# Shaping a minibinder interface against a DUF892 family protein

A phenylalanine near the end of a helix, with an aspartate in the loop just beyond it, marks the site considered here on a DUF892 family protein from a Verrucomicrobiaceae bacterium. Its designed partner is a 93-residue minibinder. All structures and binding outcomes are computed predictions, not measurements.

Target sequence: MNALHELFFDQLRELHEMETRLGTELPPLGRLATDPRLASIIDRQGEDTANQYQALVAILSFHDEIPGNCNDAAMRAMLEGGRHHVEFMDDTTARDISLVGHCLRICHHQIASLVMSRRLSLRLGWNEEAGILQNLMDREILTAEELLILEEEI

Starting binder: MKSKYELIKEAADKKFKKIAKKNPKAKKHFDRFYKKLEDAGDAIESGNLSDEIADKLIGAAAFLYFAYKDYVDPEEWDELFDLIFEYLEEDKK

The two are predicted to dock like this:
Amino acid sequence: MNALHELFFDQLRELHEMETRLGTELPPLGRLATDPRLASIIDRQGEDTANQYQALVAILSFHDEIPGNCNDAAMRAMLEGGRHHVEFMDDTTARDISLVGHCLRICHHQIASLVMSRRLSLRLGWNEEAGILQNLMDREILTAEELLILEEEI
Amino acid sequence: MKSKYELIKEAADKKFKKIAKKNPKAKKHFDRFYKKLEDAGDAIESGNLSDEIADKLIGAAAFLYFAYKDYVDPEEWDELFDLIFEYLEEDKK
Repeated sequence: MNALHELFFDQLRELHEMETRLGTELPPLGRLATDPRLASIIDRQGEDTANQYQALVAILSFHDEIPGNCNDAAMRAMLEGGRHHVEFMDDTTARDISLVGHCLRICHHQIASLVMSRRLSLRLGWNEEAGILQNLMDREILTAEELLILEEEI
Repeated sequence: MKSKYELIKEAADKKFKKIAKKNPKAKKHFDRFYKKLEDAGDAIESGNLSDEIADKLIGAAAFLYFAYKDYVDPEEWDELFDLIFEYLEEDKK
């Protein structure tokens, strides 16, 4: 039980750190988009980060836990690598498609983490927390769907 | 004239009654909110309100919002948070 509690809170701390980084990293990515529809999706993805990390803090605070620094080198490498690849693309259509791919990987990283966090909350008997995490996951799924629809059109 | 404490309690009670009709297990989470409200009220009366106590009340309200936001109108949540922030701000003077 204590180990499952710690695993759950550590996963929420990782999610919170990711949302915090995305809040600062998504606006510059939106400015790299040539297609205004892509810029709009990325802007909304960035605006969503505030709601996402506030929900995660609400869960942690309810359990008398606090956000902590997370040093996820793999997540940092994913964000940095994708940004660099996009920035170095000269062709504007190829750059927009590369940017779609980068933002899609961000969505799926969050979805995978949210799936496991939700399943942990259910093992712990924390059904309301699972509902909150499902809502966060649904937003990421919608963004991923929008990105794929747009990619077919550019 | 009702105190801010009483107004907050009434605003939360109205939400609880609506939510409990569909999800009676919500009582546990509202009871935790009421405890944090009581702790804040006690701290205010003794002149000992800390940022930690205030943040725990705000956090408990935020939890209710994220857990149950679709059960009641958004305006009812705004009212609750406005009352809580006004209550906590009064003490800072």

At the start, binder helix 2 places H29 and R32 against that phenylalanine, target F62, while binder K36 pairs with target D64. Binder helix 3 lays F63, F66, A67 and Y68 across a surface that includes target A58, F62, E128 and I132. Each mutant is made from the running best, initially the starting binder, and is compared with it.

## Helix 3 and the surface around target I132

The double mutant A67S+Y68Q is predicted to bind more weakly. Binder A67 originally rests against target E128 and I132, and binder Y68 both touches E128 and hydrogen-bonds to it. The mutant cannot be placed reliably, so its contacts are unknown. Serine and glutamine may offer too little nonpolar surface, although this pair does not separate their effects.

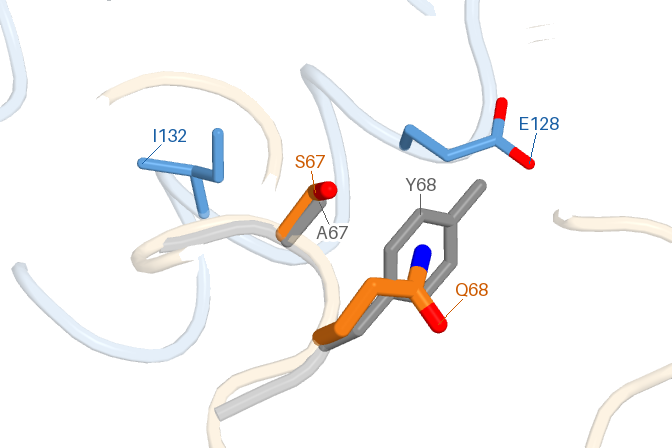
Binder A67S+Y68Q beside target E128 and I132, with old side chains in gray, new ones in orange and target residues in blue. Here and below, any dashes link polar atoms that lie close in one sampled model; some don't hold up in repeat predictions, and the text doesn't count them.

F63Y is predicted to impair binding severely. Binder F63 sits among target F62, E128, E129 and I132, and no dependable arrangement emerges for the tyrosine. Because only a hydroxyl is added, the likely difficulty is a lack of room, or of a suitably placed polar partner, at the tip of the ring.

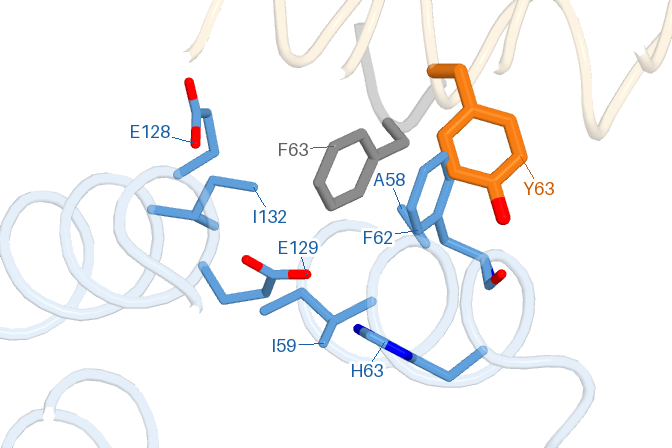
F63Y laid onto the earlier design's pose, among target A58, I59, F62, E128, E129 and I132.

On its own, A67S also weakens predicted binding. The alanine methyl group lies against target E128 and I132, whereas the serine's position is uncertain. A hydroxyl may be costly to shield from water beside the isoleucine. This substitution is therefore unfavorable even with binder Y68 intact.

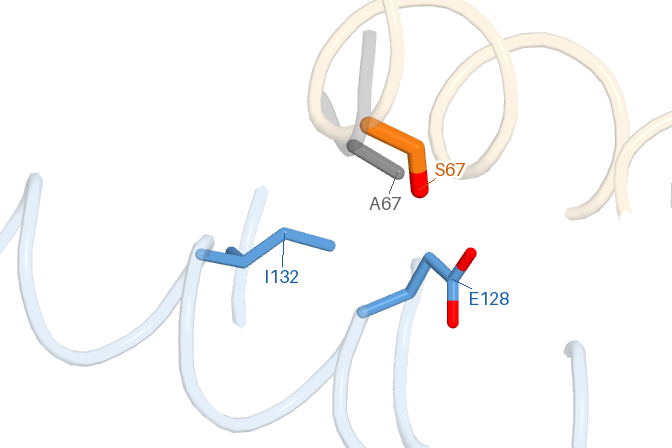
A67S next to target E128 and I132.

For H29Y+F63I, the prediction is again weaker binding. Binder H29 reaches from helix 2 to touch target F62 and hydrogen-bond to E128, both of which also meet binder F63. Tyrosine enlarges the first side chain, and isoleucine replaces the flat ring of the second with a branched shape. Either could disturb the fit, and the modelled complex is too uncertain to distinguish them.

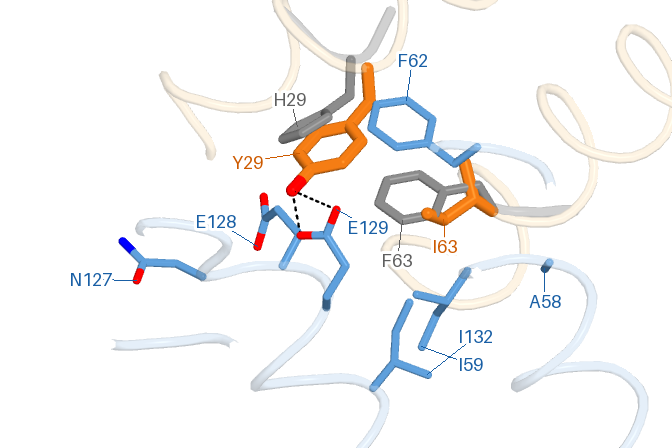
H29Y+F63I with target A58, I59, F62, E128, E129 and I132.

The F66L mutant is predicted to bind much more weakly. Binder F66 spans two stretches of target helix, touching Q54, A55 and A58 on one and I132 on the other. Leucine remains hydrophobic but yields no trustworthy pose, which suggests that bridging this surface takes the breadth of the ring.

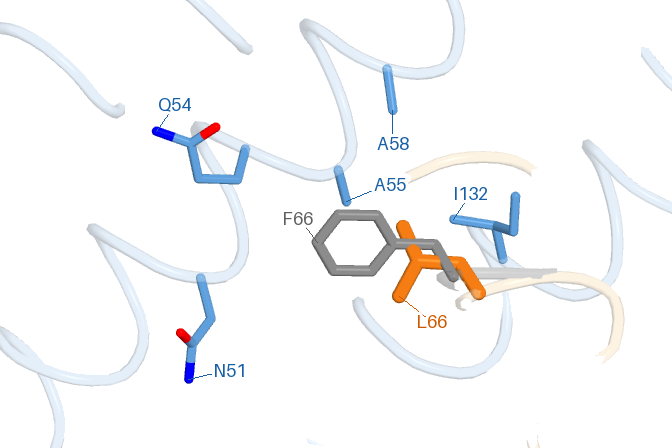
F66L facing target N51, Q54, A55, A58 and I132.

## The side chains around target F62

R32K is predicted to improve binding and becomes the running best. Arginine at this helix 2 position simply leans on target F62. Lysine keeps that contact, donates a hydrogen bond to the F62 backbone and forms a salt bridge with target D64; binder A60 also comes against F62. Since the charge is unchanged, the benefit probably lies in geometry, with the compact ammonium group fitting between backbone and carboxylate.

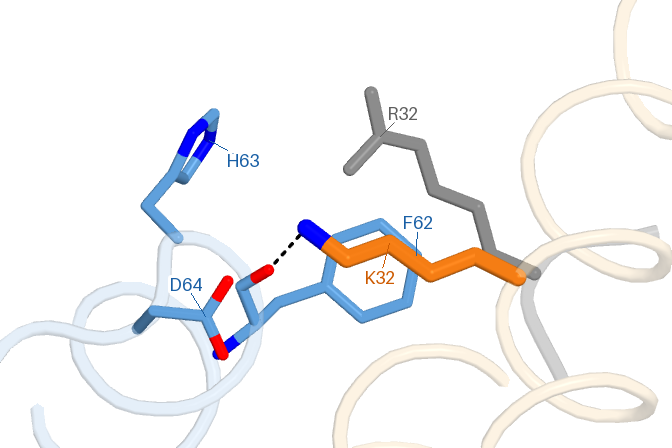
R32K beside target F62, H63 and D64.

With F63W+A67H, predicted binding falls sharply. In the running best, binder F63 is surrounded by target A58, I59, F62, E128, E129 and I132, and binder A67 shares E128 and I132 with it. Both replacements add bulk and polar nitrogen to the same patch. Crowding is plausible, but there is no reliable structure to confirm it.

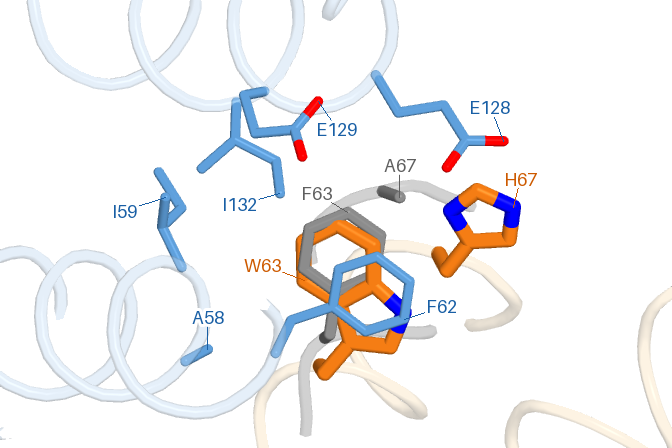
F63W+A67H among target A58, I59, F62, E128, E129 and I132.

K32Y+F63W is likewise predicted to bind far more weakly, and its placement is unresolved. Tyrosine cannot reproduce the salt bridge from binder K32 to target D64, while tryptophan may overfill the space between target F62 and I132. Both tryptophan-containing pairs fare badly, although neither isolates F63W.

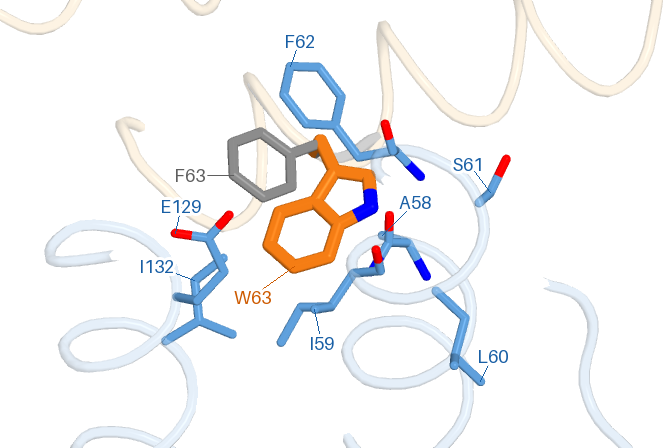
The F63W substitution of this mutant laid onto the earlier design's pose, near target A58, I59, F62, E129 and I132.

A large loss of predicted binding follows A60W+F63M. Both original helix 3 residues touch target F62, and neither replacement has a well-defined position in the complex. A bulky indole in place of a methyl group could hold the helices apart, while methionine gives up the neighboring aromatic face.

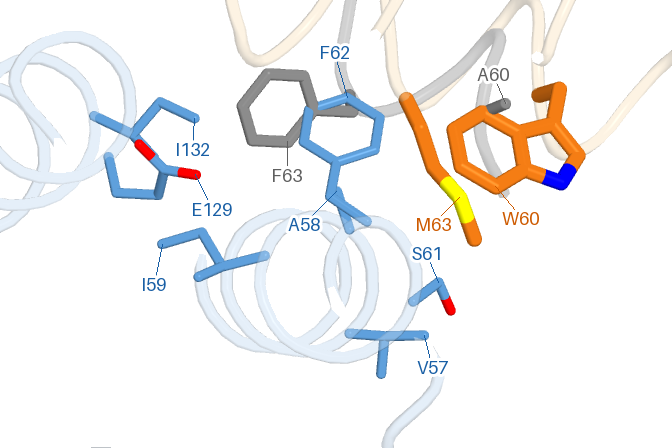
A60W+F63M with target V57, A58, I59, S61, F62 and I132.

F63M alone is predicted to impair binding, though less severely, implying that A60W adds to the preceding loss. Methionine finds no settled place in the pocket lined by target A58, I59, F62 and I132. Together with F63Y, this suggests that the pocket favors the particular shape and nonpolar edge of a phenyl ring.

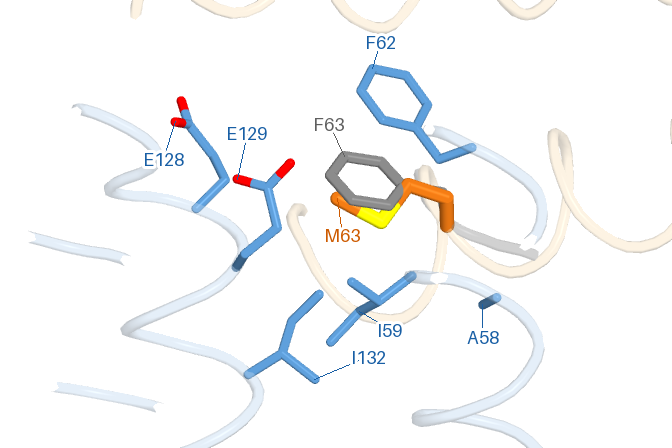
F63M among target A58, I59, F62, E128, E129 and I132.

## The rim of the site, from target D64 to E128

The K36R mutant is predicted to bind much more tightly, and this substitution joins R32K in the running best. Lysine at this helix 2 position makes only a salt bridge with target D64. Arginine preserves it and adds hydrogen bonds to the backbone of target S61 and F62, while binder K56 also pairs with D64. The broad guanidinium group seems well suited to a helix end, where backbone carbonyls lack their usual partners.

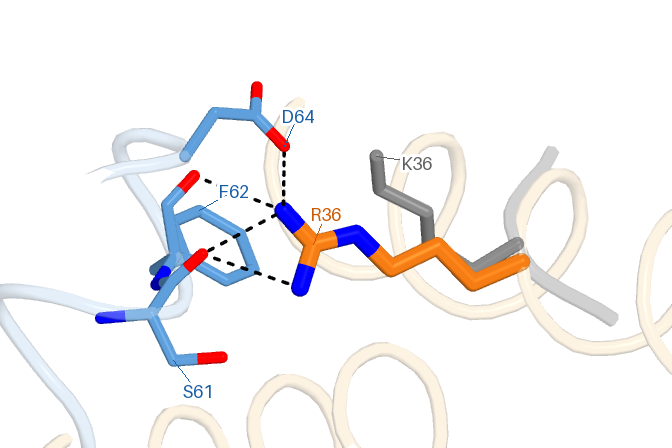
K36R beside target S61, F62 and D64.

K69M is predicted to impair binding greatly. Binder K69, on helix 3, only grazes target N135, and the methionine mutant has no convincing pose. So slight a contact does not explain the loss. Removing a positive charge near an acidic target might contribute.

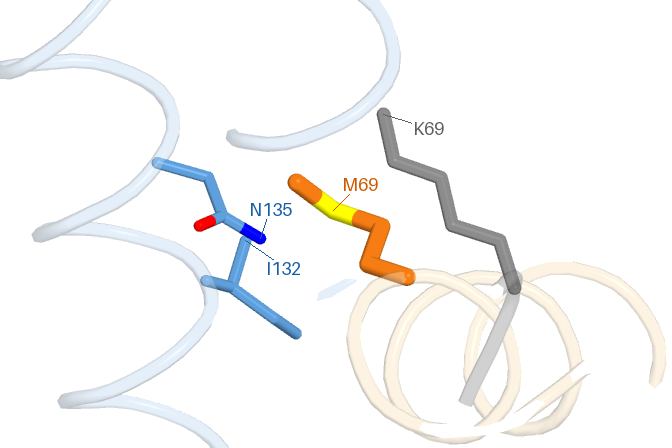
K69M laid onto the earlier design's pose, near target I132 and N135.

Much weaker binding is also predicted for Y68L. The binder tyrosine lies along target E128 and hydrogen-bonds to it. Leucine, whose contacts cannot be established, is shorter and has no side-chain donor, so it is presumably a poor partner for the glutamate.

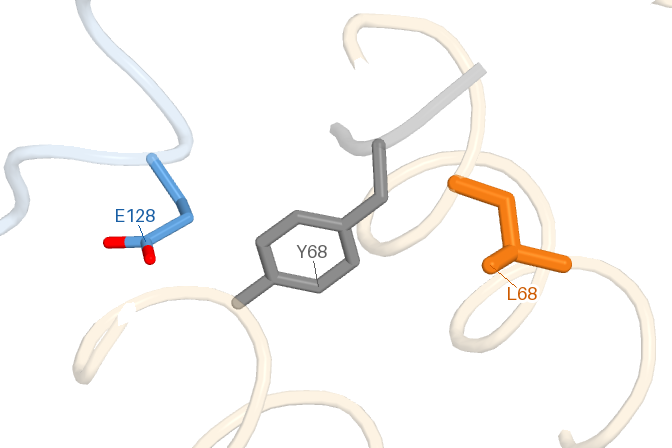
Y68L laid onto the earlier design's pose, beside target E128.

The Y68W mutant, too, is predicted to bind far more weakly. Tryptophan retains an aromatic surface and a hydrogen-bond donor, yet gives no reliable arrangement against target E128. Read alongside the leucine result, this points to a need for tyrosine's dimensions, perhaps including the position of its hydroxyl.

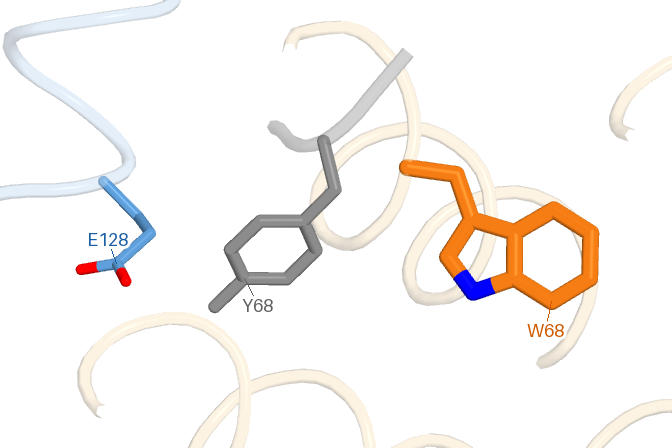
Y68W laid onto the earlier design's pose, beside target E128.

R36E brings a steep decline in predicted binding. Glutamate cannot donate the hydrogen bonds that binder R36 makes to the backbone of target S61 and F62, and it would set a negative charge near target D64. Repulsion is a reasonable inference, although the mutant's bound geometry is unclear.

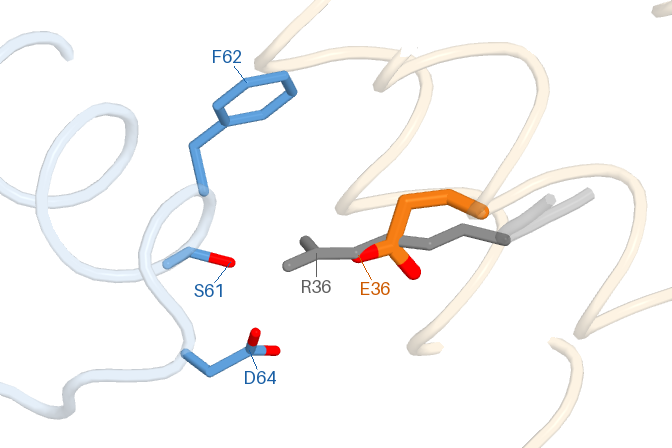
R36E laid onto the earlier design's pose, with target S61, F62 and D64.

The neutral substitution R36Q is also predicted to impair binding strongly. Glutamine keeps no lasting contact with the target in place of arginine's hydrogen bonds and salt bridge. Binder K56 also loses target D64, and binder A60 leaves target F62. Repulsion alone therefore cannot account for the results at position 36; across lysine, glutamate and glutamine, the comparison favors arginine's combination of charge, reach and hydrogen bonding.

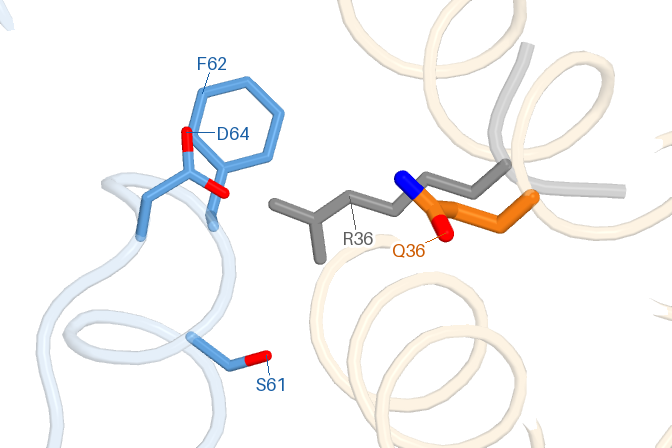
R36Q near target S61, F62 and D64.

K25N+G59L is predicted to bind more tightly, and both substitutions are kept. On helix 2, binder K25 has no persistent partner, whereas N25 touches and hydrogen-bonds to target E128. On helix 3, binder G59 merely brushes target A58 and S61, whereas L59 settles against target V57 and S61. Either the new polar contact or the added nonpolar surface could be responsible.

The surroundings shift as well. Binder R36 gains a hydrogen bond to the target S61 side chain and gives up the one to the F62 backbone. Binder K56 and A60 part from target D64 and F62, respectively, so those contacts appear dispensable here.

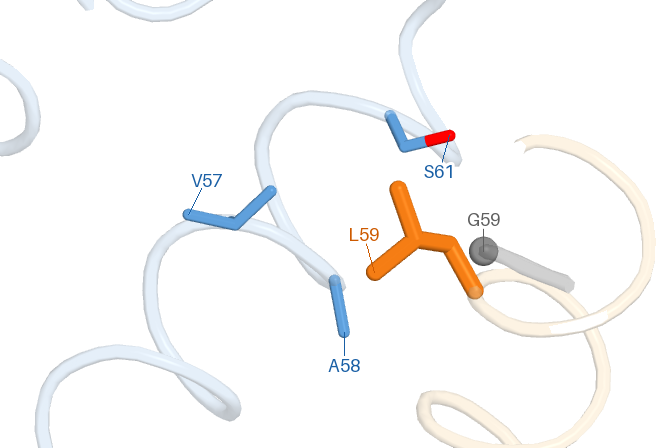
The G59L substitution of this mutant beside target V57, A58 and S61.

## The assembled interface

The best design overall carries K25N+R32K+K36R+G59L and is predicted to bind much more tightly than the starting binder, with a confidently modelled interface.

Final binder: MKSKYELIKEAADKKFKKIAKKNPNAKKHFDKFYKRLEDAGDAIESGNLSDEIADKLILAAAFLYFAYKDYVDPEEWDELFDLIFEYLEEDKK

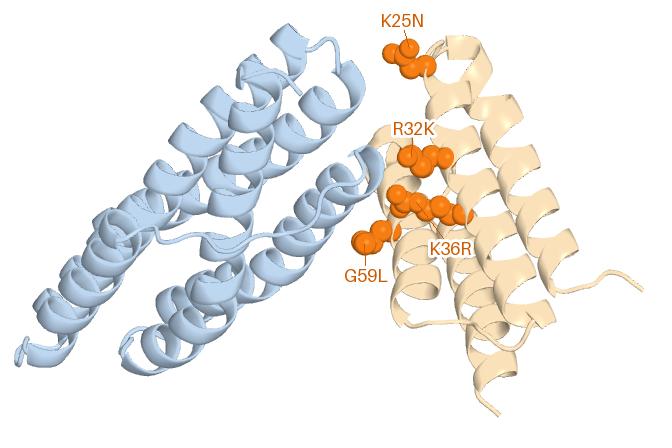
The whole final complex, with the target in pale blue, the binder in pale orange and side chains that differ from the start as orange spheres.

The predictions favor a closely fitted, largely aromatic face on binder helix 3. Phenylalanine at position 63 fills the pocket around target I59, F62 and I132, and phenylalanine at 66 stretches from target N51, Q54 and A55 to I132. Position 67 suits a small nonpolar alanine, and 68 a tyrosine against target E128. Lysine is preferred to methionine at 69, for reasons the contacts leave open.

On binder helix 2, the predictions favor positive side chains that engage both target D64 and the nearby backbone: lysine at 32 and arginine at 36, which are not interchangeable. Binder H29 remains against target F62 and E128. Asparagine at 25 and leucine at 59, supported only as a pair, extend the binder's reach over target E128 and V57.

By the same predictions, the changes to avoid are reshaping the rings at binder positions 63, 66 and 68, adding a hydroxyl at 63 or 67, removing the positive charge at 36 or 69, and probably placing a bulky residue at 60.